Side chains at the interface between a minibinder and VapD

We begin with a 75-residue minibinder that rests two helices against virulence-associated protein VapD, from an unclassified Parabacteroides. Every structure and effect here is a prediction, and nothing comes from a binding measurement.

The starting design: PRIDVRIEREGVSLVASADLKDDGTLHVKTLLNDRETEKIFTHNAPEIFEIIEEAKKRGDEDMLISIFDFLAENN

The target, which may be one domain of the protein: MHGIYLTFEKSKNASLLKKDICRLLSNNGFKPISDTFYICHDDGLLNIFRVIQSLKENVSFKDYIRDIHAFKMEDFSSFTDIIKE

Here is the predicted structure of the unmutated complex.
């Protein structure tokens, strides 16, 4: 299982850019946990390469993304729903 | 450790190697359709090597071509 964590610069186009970034990551097997955190349950290593390649192809993403980190993890659990209930 | 890749098919000729050195650098040699490049990566060397290794293990030729083309253009 692999995760991607991003941080962003300020931009007047942030909503559109985040939506396009979400589409890009989703097309490459990464499901959104939030605007900044995505997970890929299977085959995450090669999907990370596809994401990096695609992000580099678009100058707007390159200028908007401040940091991007990828990591391998054994398991993931979200407790957001239980806290908000 | 070293990975060698040879792919010959219609429109594509790739002969490439990725050699992860003891000093932590990745030495990549690529001959793609007569374009020869040699690059040394100091950042993400083990991660790049793992990506190549996984693509080769799967026999994913399109991915291997894409990886080495990307590495040849980016350093």
């Amino acid at each position: 299982m692999h995760g991607i964590y991003l941080t962003f610069e300020k931009s007047k186009n942030a909503s559109l850019l985040k939506k396009d970034i979400c589409r890009l990551l989703s097309n490459n097997g990464f499901k959104p946990i939030s605007d900044t955190f995505y997970i890929c349950h299977d085959d995450g290593l090669l999907n990370i390469f596809r994401v990096i390649q695609s992000l580099k192809e678009n100058v707007s993403f390159k200028d908007y993304i401040r940091d991007i980190h990828a990591f391998k993890m054994e398991d993931f659990s979200s407790f957001t729903d239980i806290i908000k209930e | 450790p070293r990975i060698d890749v040879r792919i010959e098919r219609e429109g594509v000729s790739l002969v490439a190697s990725a050699d992860l050195k003891d000093d932590g650098t990745l030495h990549v040699k690529t001959l793609l359709n007569d374009r020869e490049t040699e690059k040394i990566f100091t950042h993400n060397a083990p991660e790049i090597f793992e990506i190549i290794e996984e693509a080769k293990k799967r026999g994913d030729e399109d991915m291997l071509i894409s990886i080495f083309d990307f590495l040849a253009e980016n350093n």

From the binder's first helix, E50, I51, E54, A55 and R58 lie over target L45 and L46, with I51 also reaching target F49. From the second, M63, I67 and F70 gather around that same F49. Binder S66 hydrogen bonds to target Q53, and binder N74, in the closing loop, to target K56. We compare each mutant with the working design, meaning the best so far.

We first change A to P at position 55, and the mutant is predicted to bind more weakly. Alanine sits against target L46, whereas with proline the binder has no reliable placement. Proline lacks the backbone NH that a helix uses for hydrogen bonding, so it probably distorts the first helix. We keep alanine.

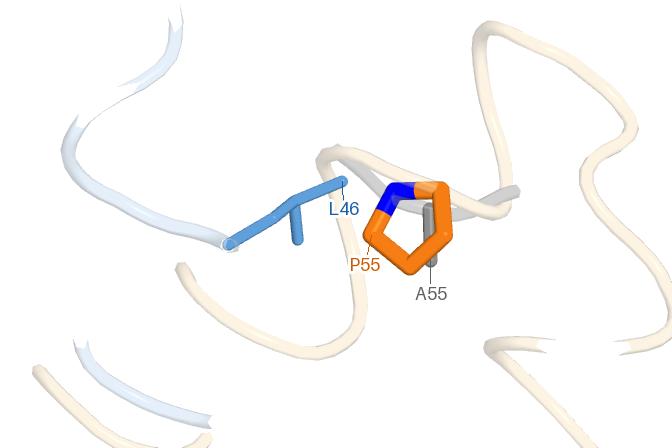
A to P at position 55, overlaid on the earlier pose beside target L46, with the old side chain gray, the new one orange and target residues blue. In every panel, a dashed line is a polar contact in that particular model; the discussion ignores those that don't recur across predictions.

Next is F to L at position 70, also predicted to bind more weakly. The phenylalanine, on the second helix, lies across target F49, Q53 and K56. Leucine leaves the pose uncertain. It is still hydrophobic, but may cover this surface less well than a broad, flat ring, and F70 stays.

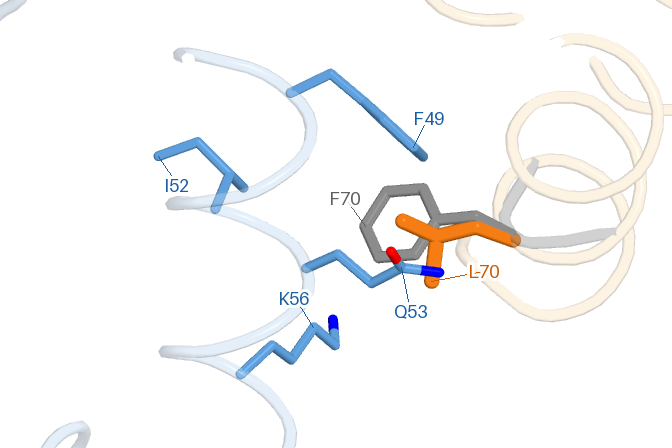
F to L at position 70, overlaid on the earlier pose, with target F49, I52, Q53 and K56.

With M to H at position 63, we get a mutant predicted to bind more weakly. Methionine fits among target L46, F49 and R50; with histidine, no convincing arrangement emerges. A rigid, polar ring plausibly suits this largely oily spot less than a flexible chain does, and we retain methionine.

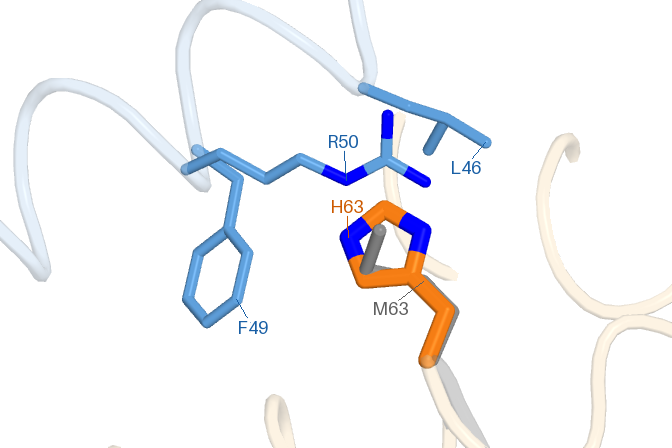
M to H at position 63, overlaid on the earlier pose, with target L46, F49 and R50.

Now take S to D at position 66, which is predicted to bind more tightly. Serine's hydrogen bond to target Q53 gives way to an aspartate that leans on target R50 and forms a salt bridge with it. Pairing opposite charges seems to be worth more here than the neutral bond it replaces. D66 joins the working design.

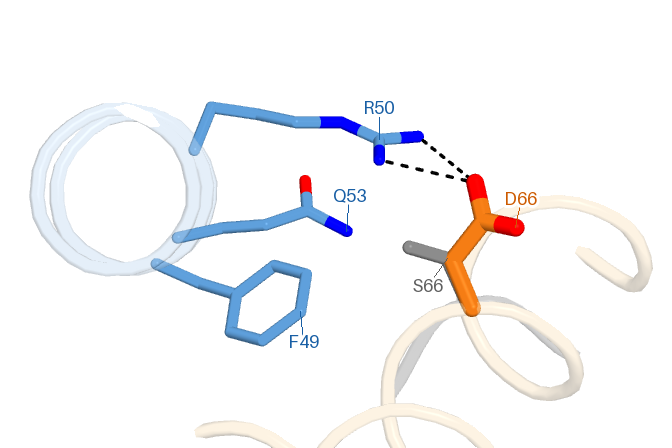
S to D at position 66, with target F49, R50 and Q53.

On that background, F to V at position 70 is predicted to bind far more weakly. Where the ring spans target F49, Q53 and K56, valine yields no dependable pose. It is shorter than leucine and branches beside the backbone, which helices disfavor, so both reach and helix stability may suffer. We discard it.

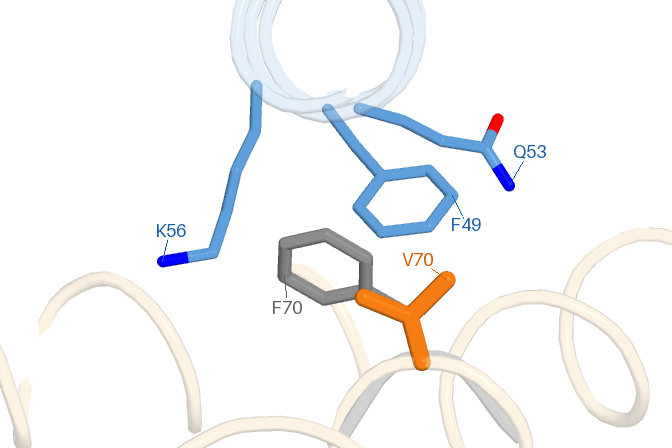
V in place of F at position 70, overlaid on the earlier pose, with target F49, Q53 and K56.

What about F to Y at position 70? This mutant is predicted to bind much more weakly too. Tyrosine keeps the ring that meets target F49, Q53 and K56, yet the binder can no longer be placed with confidence. Perhaps the added hydroxyl lacks room or a bonding partner. Being aromatic is apparently not enough, and phenylalanine remains.

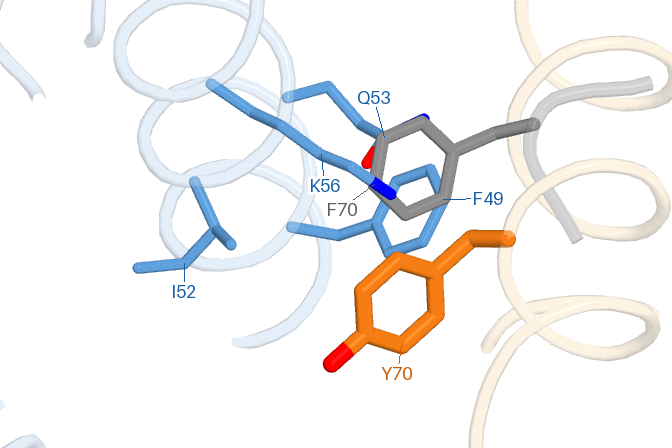
F to Y at position 70, with target F49, I52, Q53 and K56.

Changing F to D at position 70 gives a mutant predicted to bind far more weakly. The ring's neighbors include the positive target K56, but aspartate produces no settled pose. Any attraction to that lysine presumably fails to repay the loss of nonpolar surface against target F49. The working design stands.

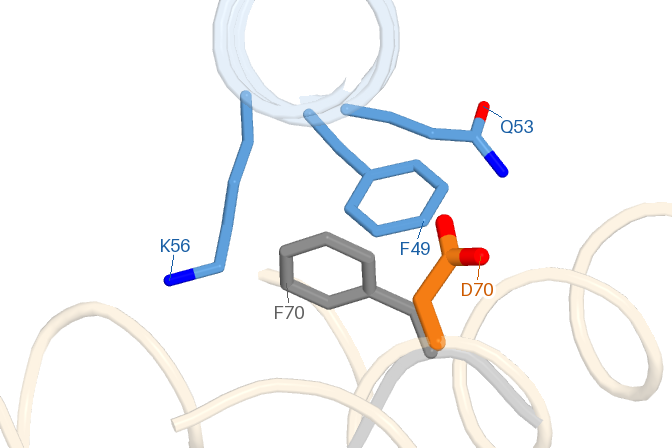
F to D at position 70, overlaid on the earlier pose, with target F49, Q53 and K56.

Over on the first helix, I to F at position 51 is predicted to bind far more tightly. Isoleucine touches target L45 and F49; phenylalanine keeps both and adds L46 and I48. The larger ring appears to fill this hydrophobic patch more completely. Binder R58 also gains a salt bridge to target D43, which may contribute. We carry F51 forward with D66.

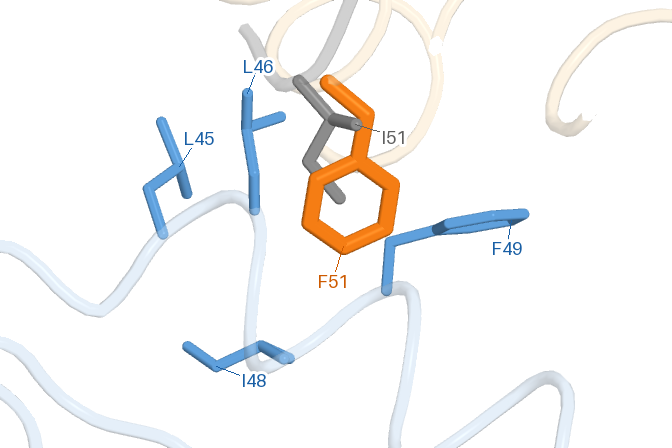
I to F at position 51, with target L45, L46, I48 and F49.

Then comes M to L at position 63, predicted to bind much more weakly. Methionine's fit against target L46, F49 and R50 is replaced by an uncertain pose. Since leucine is hydrophobic too, shape is the likely issue: like histidine, it is wider than methionine's slender chain. We stay with M63.

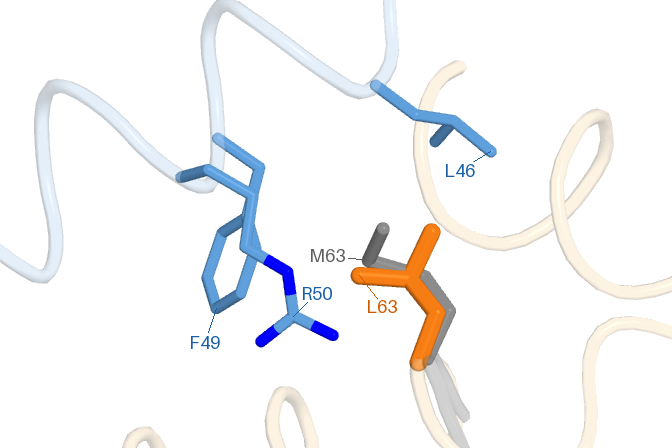
M to L at position 63, overlaid on the earlier pose, with target L46, F49 and R50.

Our next mutant, E to Q at position 50, is predicted to bind far more weakly. Glutamate rests against target L45, and its neutral counterpart leaves the binder without a trustworthy placement. That contact does not explain so large an effect. We keep glutamate.

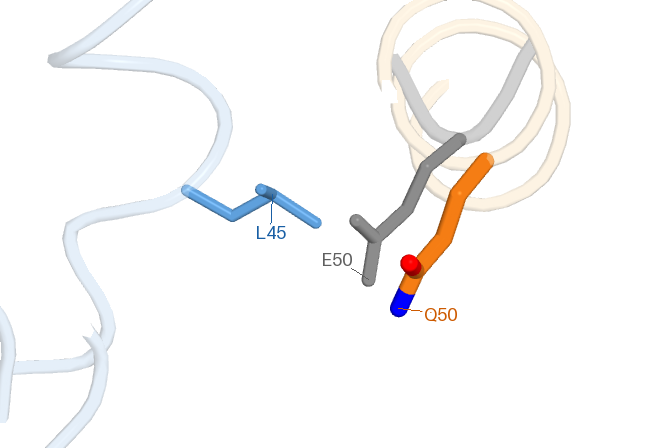
E to Q at position 50, overlaid on the earlier pose, with target L45.

When we change E to M at position 47, the mutant is predicted to bind more tightly. The glutamate, in the first helix, has no lasting contact with the target. Methionine reaches I48 on the target's helix and A70 and F71 on a target strand, probably extending the hydrophobic interface. Elsewhere, binder D66 now meets target F49, and binder F70 meets target I52. M47 enters the working design alongside F51 and D66.

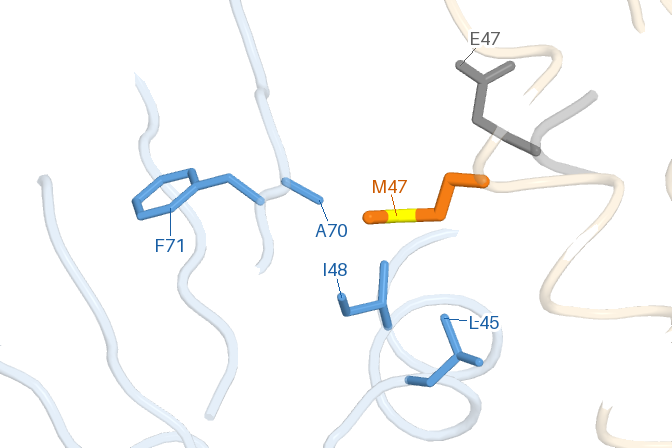
E to M at position 47, with target L45, I48, A70 and F71.

In the closing loop, N to K at position 74 is predicted to bind about as tightly as the working design. Asparagine hydrogen bonds to target K56, while lysine only grazes it. Binder E73 picks up a salt bridge to K56, which may offset the loss. We keep N74.

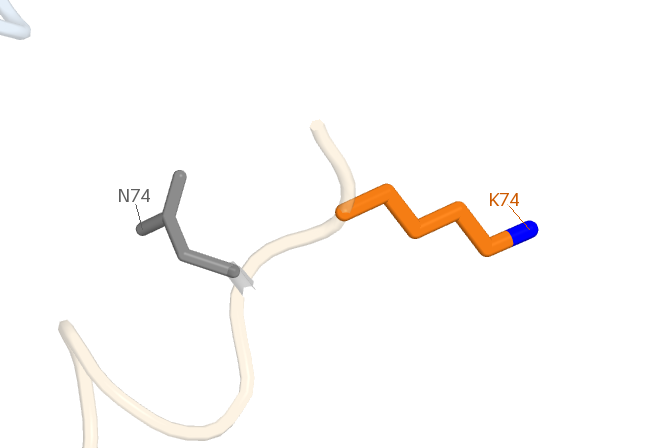
N to K at position 74, with the old binder overlaid on the new pose and no target residue near enough to draw.

Consider M to D at position 63: it is predicted to bind far more weakly. Methionine's contacts with target L46, F49 and R50 give way to a doubtful pose. Even with an arginine nearby, a short, charged side chain is probably costly to bury against leucine and phenylalanine. We set it aside.

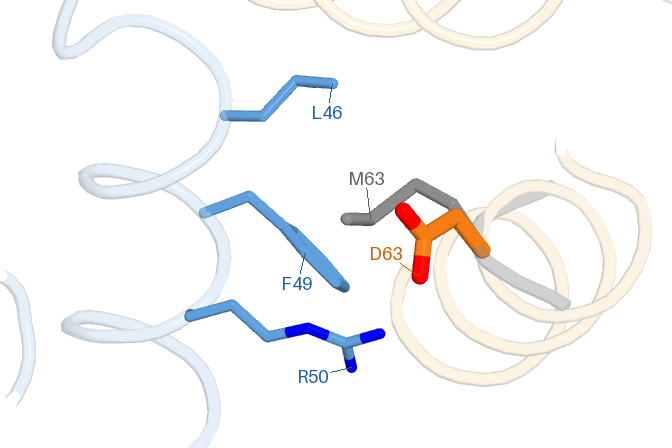
M to D at position 63, overlaid on the earlier pose, with target L46, F49 and R50.

The mutant with F to D at position 51 is likewise predicted to bind much more weakly. The ring nestles among target L45, L46, I48 and F49, none of whose side chains can satisfy a charge. Aspartate gives no reliable pose, consistent with a need for nonpolar bulk here, and F51 stays.

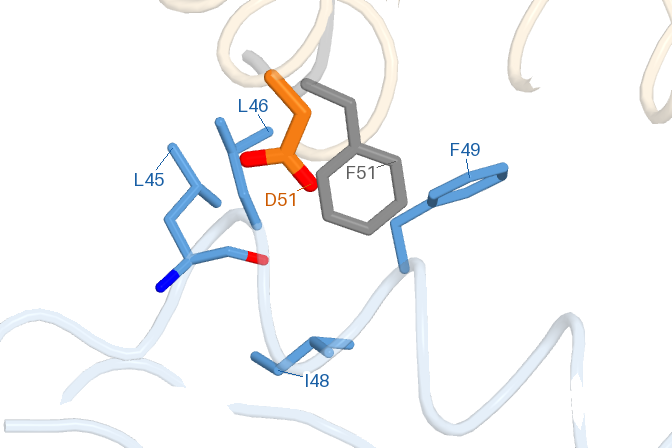
F to D at position 51, overlaid on the earlier pose, with target L45, L46, I48 and F49.

For N to D at position 74, predicted binding is essentially unchanged. The hydrogen bond to target K56 again dwindles to a glancing touch, and binder E73 again pairs with that lysine. Opposite charges fare alike, suggesting a tolerant position. Asparagine remains.

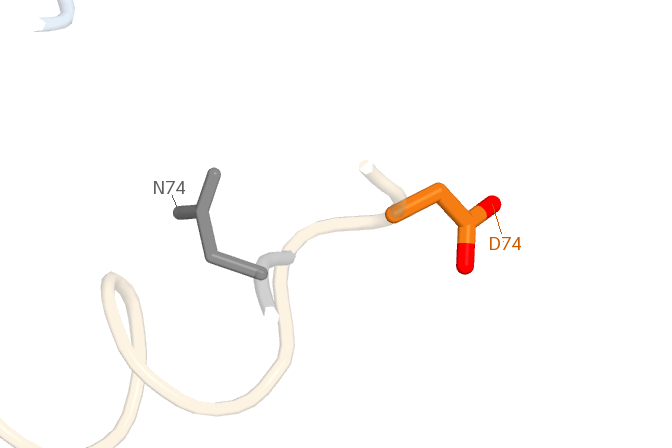
N to D at position 74, with the old binder overlaid on the new pose and no target residue near enough to draw.

With E to L at position 50, the mutant is predicted to bind about equally well. Leucine lies against target L45 just as glutamate does. The negative charge therefore seems dispensable, and its loss alone cannot account for the glutamine result. We leave E50 in place.

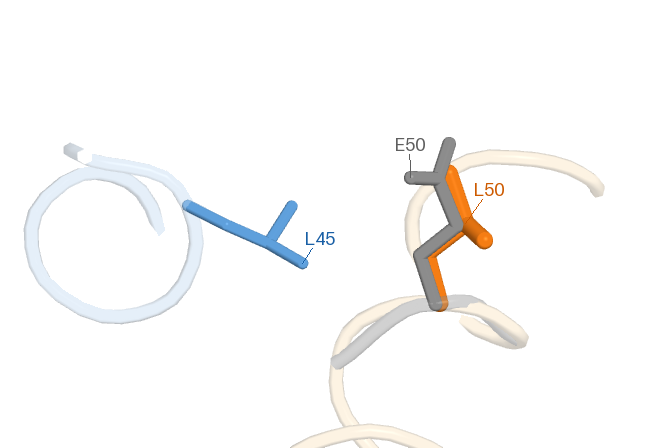
E to L at position 50, with target L45.

We turn to M to P at position 47, which is predicted to bind more weakly. Methionine reaches target I48, A70 and F71, while proline holds no consistent contact. Binder F51 also trades target L46 for I52, and binder D66 loses target F49. The missing reach is a likely cause, and we keep methionine.

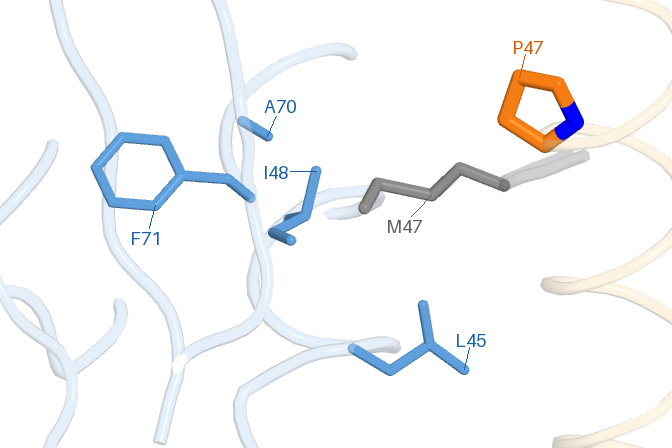
M to P at position 47, with target L45, I48, A70 and F71.

The best design overall thus carries three mutations: E to M at position 47, I to F at position 51 and S to D at position 66. Its interface is confidently modelled, and it is predicted to bind far more tightly than the start.

The final design: PRIDVRIEREGVSLVASADLKDDGTLHVKTLLNDRETEKIFTHNAPMIFEFIEEAKKRGDEDMLIDIFDFLAENN

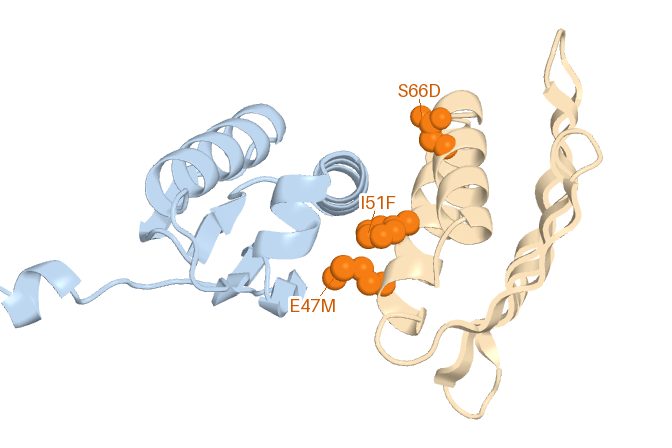
The whole final complex, with the target pale blue, the binder pale orange and the side chains changed from the start as orange spheres.

So what does this target want? The predictions favor close hydrophobic cover over its helical L45, L46, I48, F49 and I52. On the binder, that means a large nonpolar ring at 51, a slender methionine at 63 and phenylalanine at 70, with methionine at 47 extending the cover to the target strand. They also favor aspartate at 66, paired with target R50. Binder E54, R58 and I67 touch the patch too, but their preferences are untested, as is the effect of E54 lying near the like charge of target D43.

Binder position 74 accepts either charge, and position 50 accepts leucine but, for unclear reasons, not glutamine. The predictions argue against proline at 47 or 55, aspartate at 51, 63 or 70, and histidine at 63. They disfavor even seemingly mild replacements, such as leucine at 63 or leucine, valine and tyrosine at 70, where the exact shape of the side chain appears to matter along with its hydrophobicity.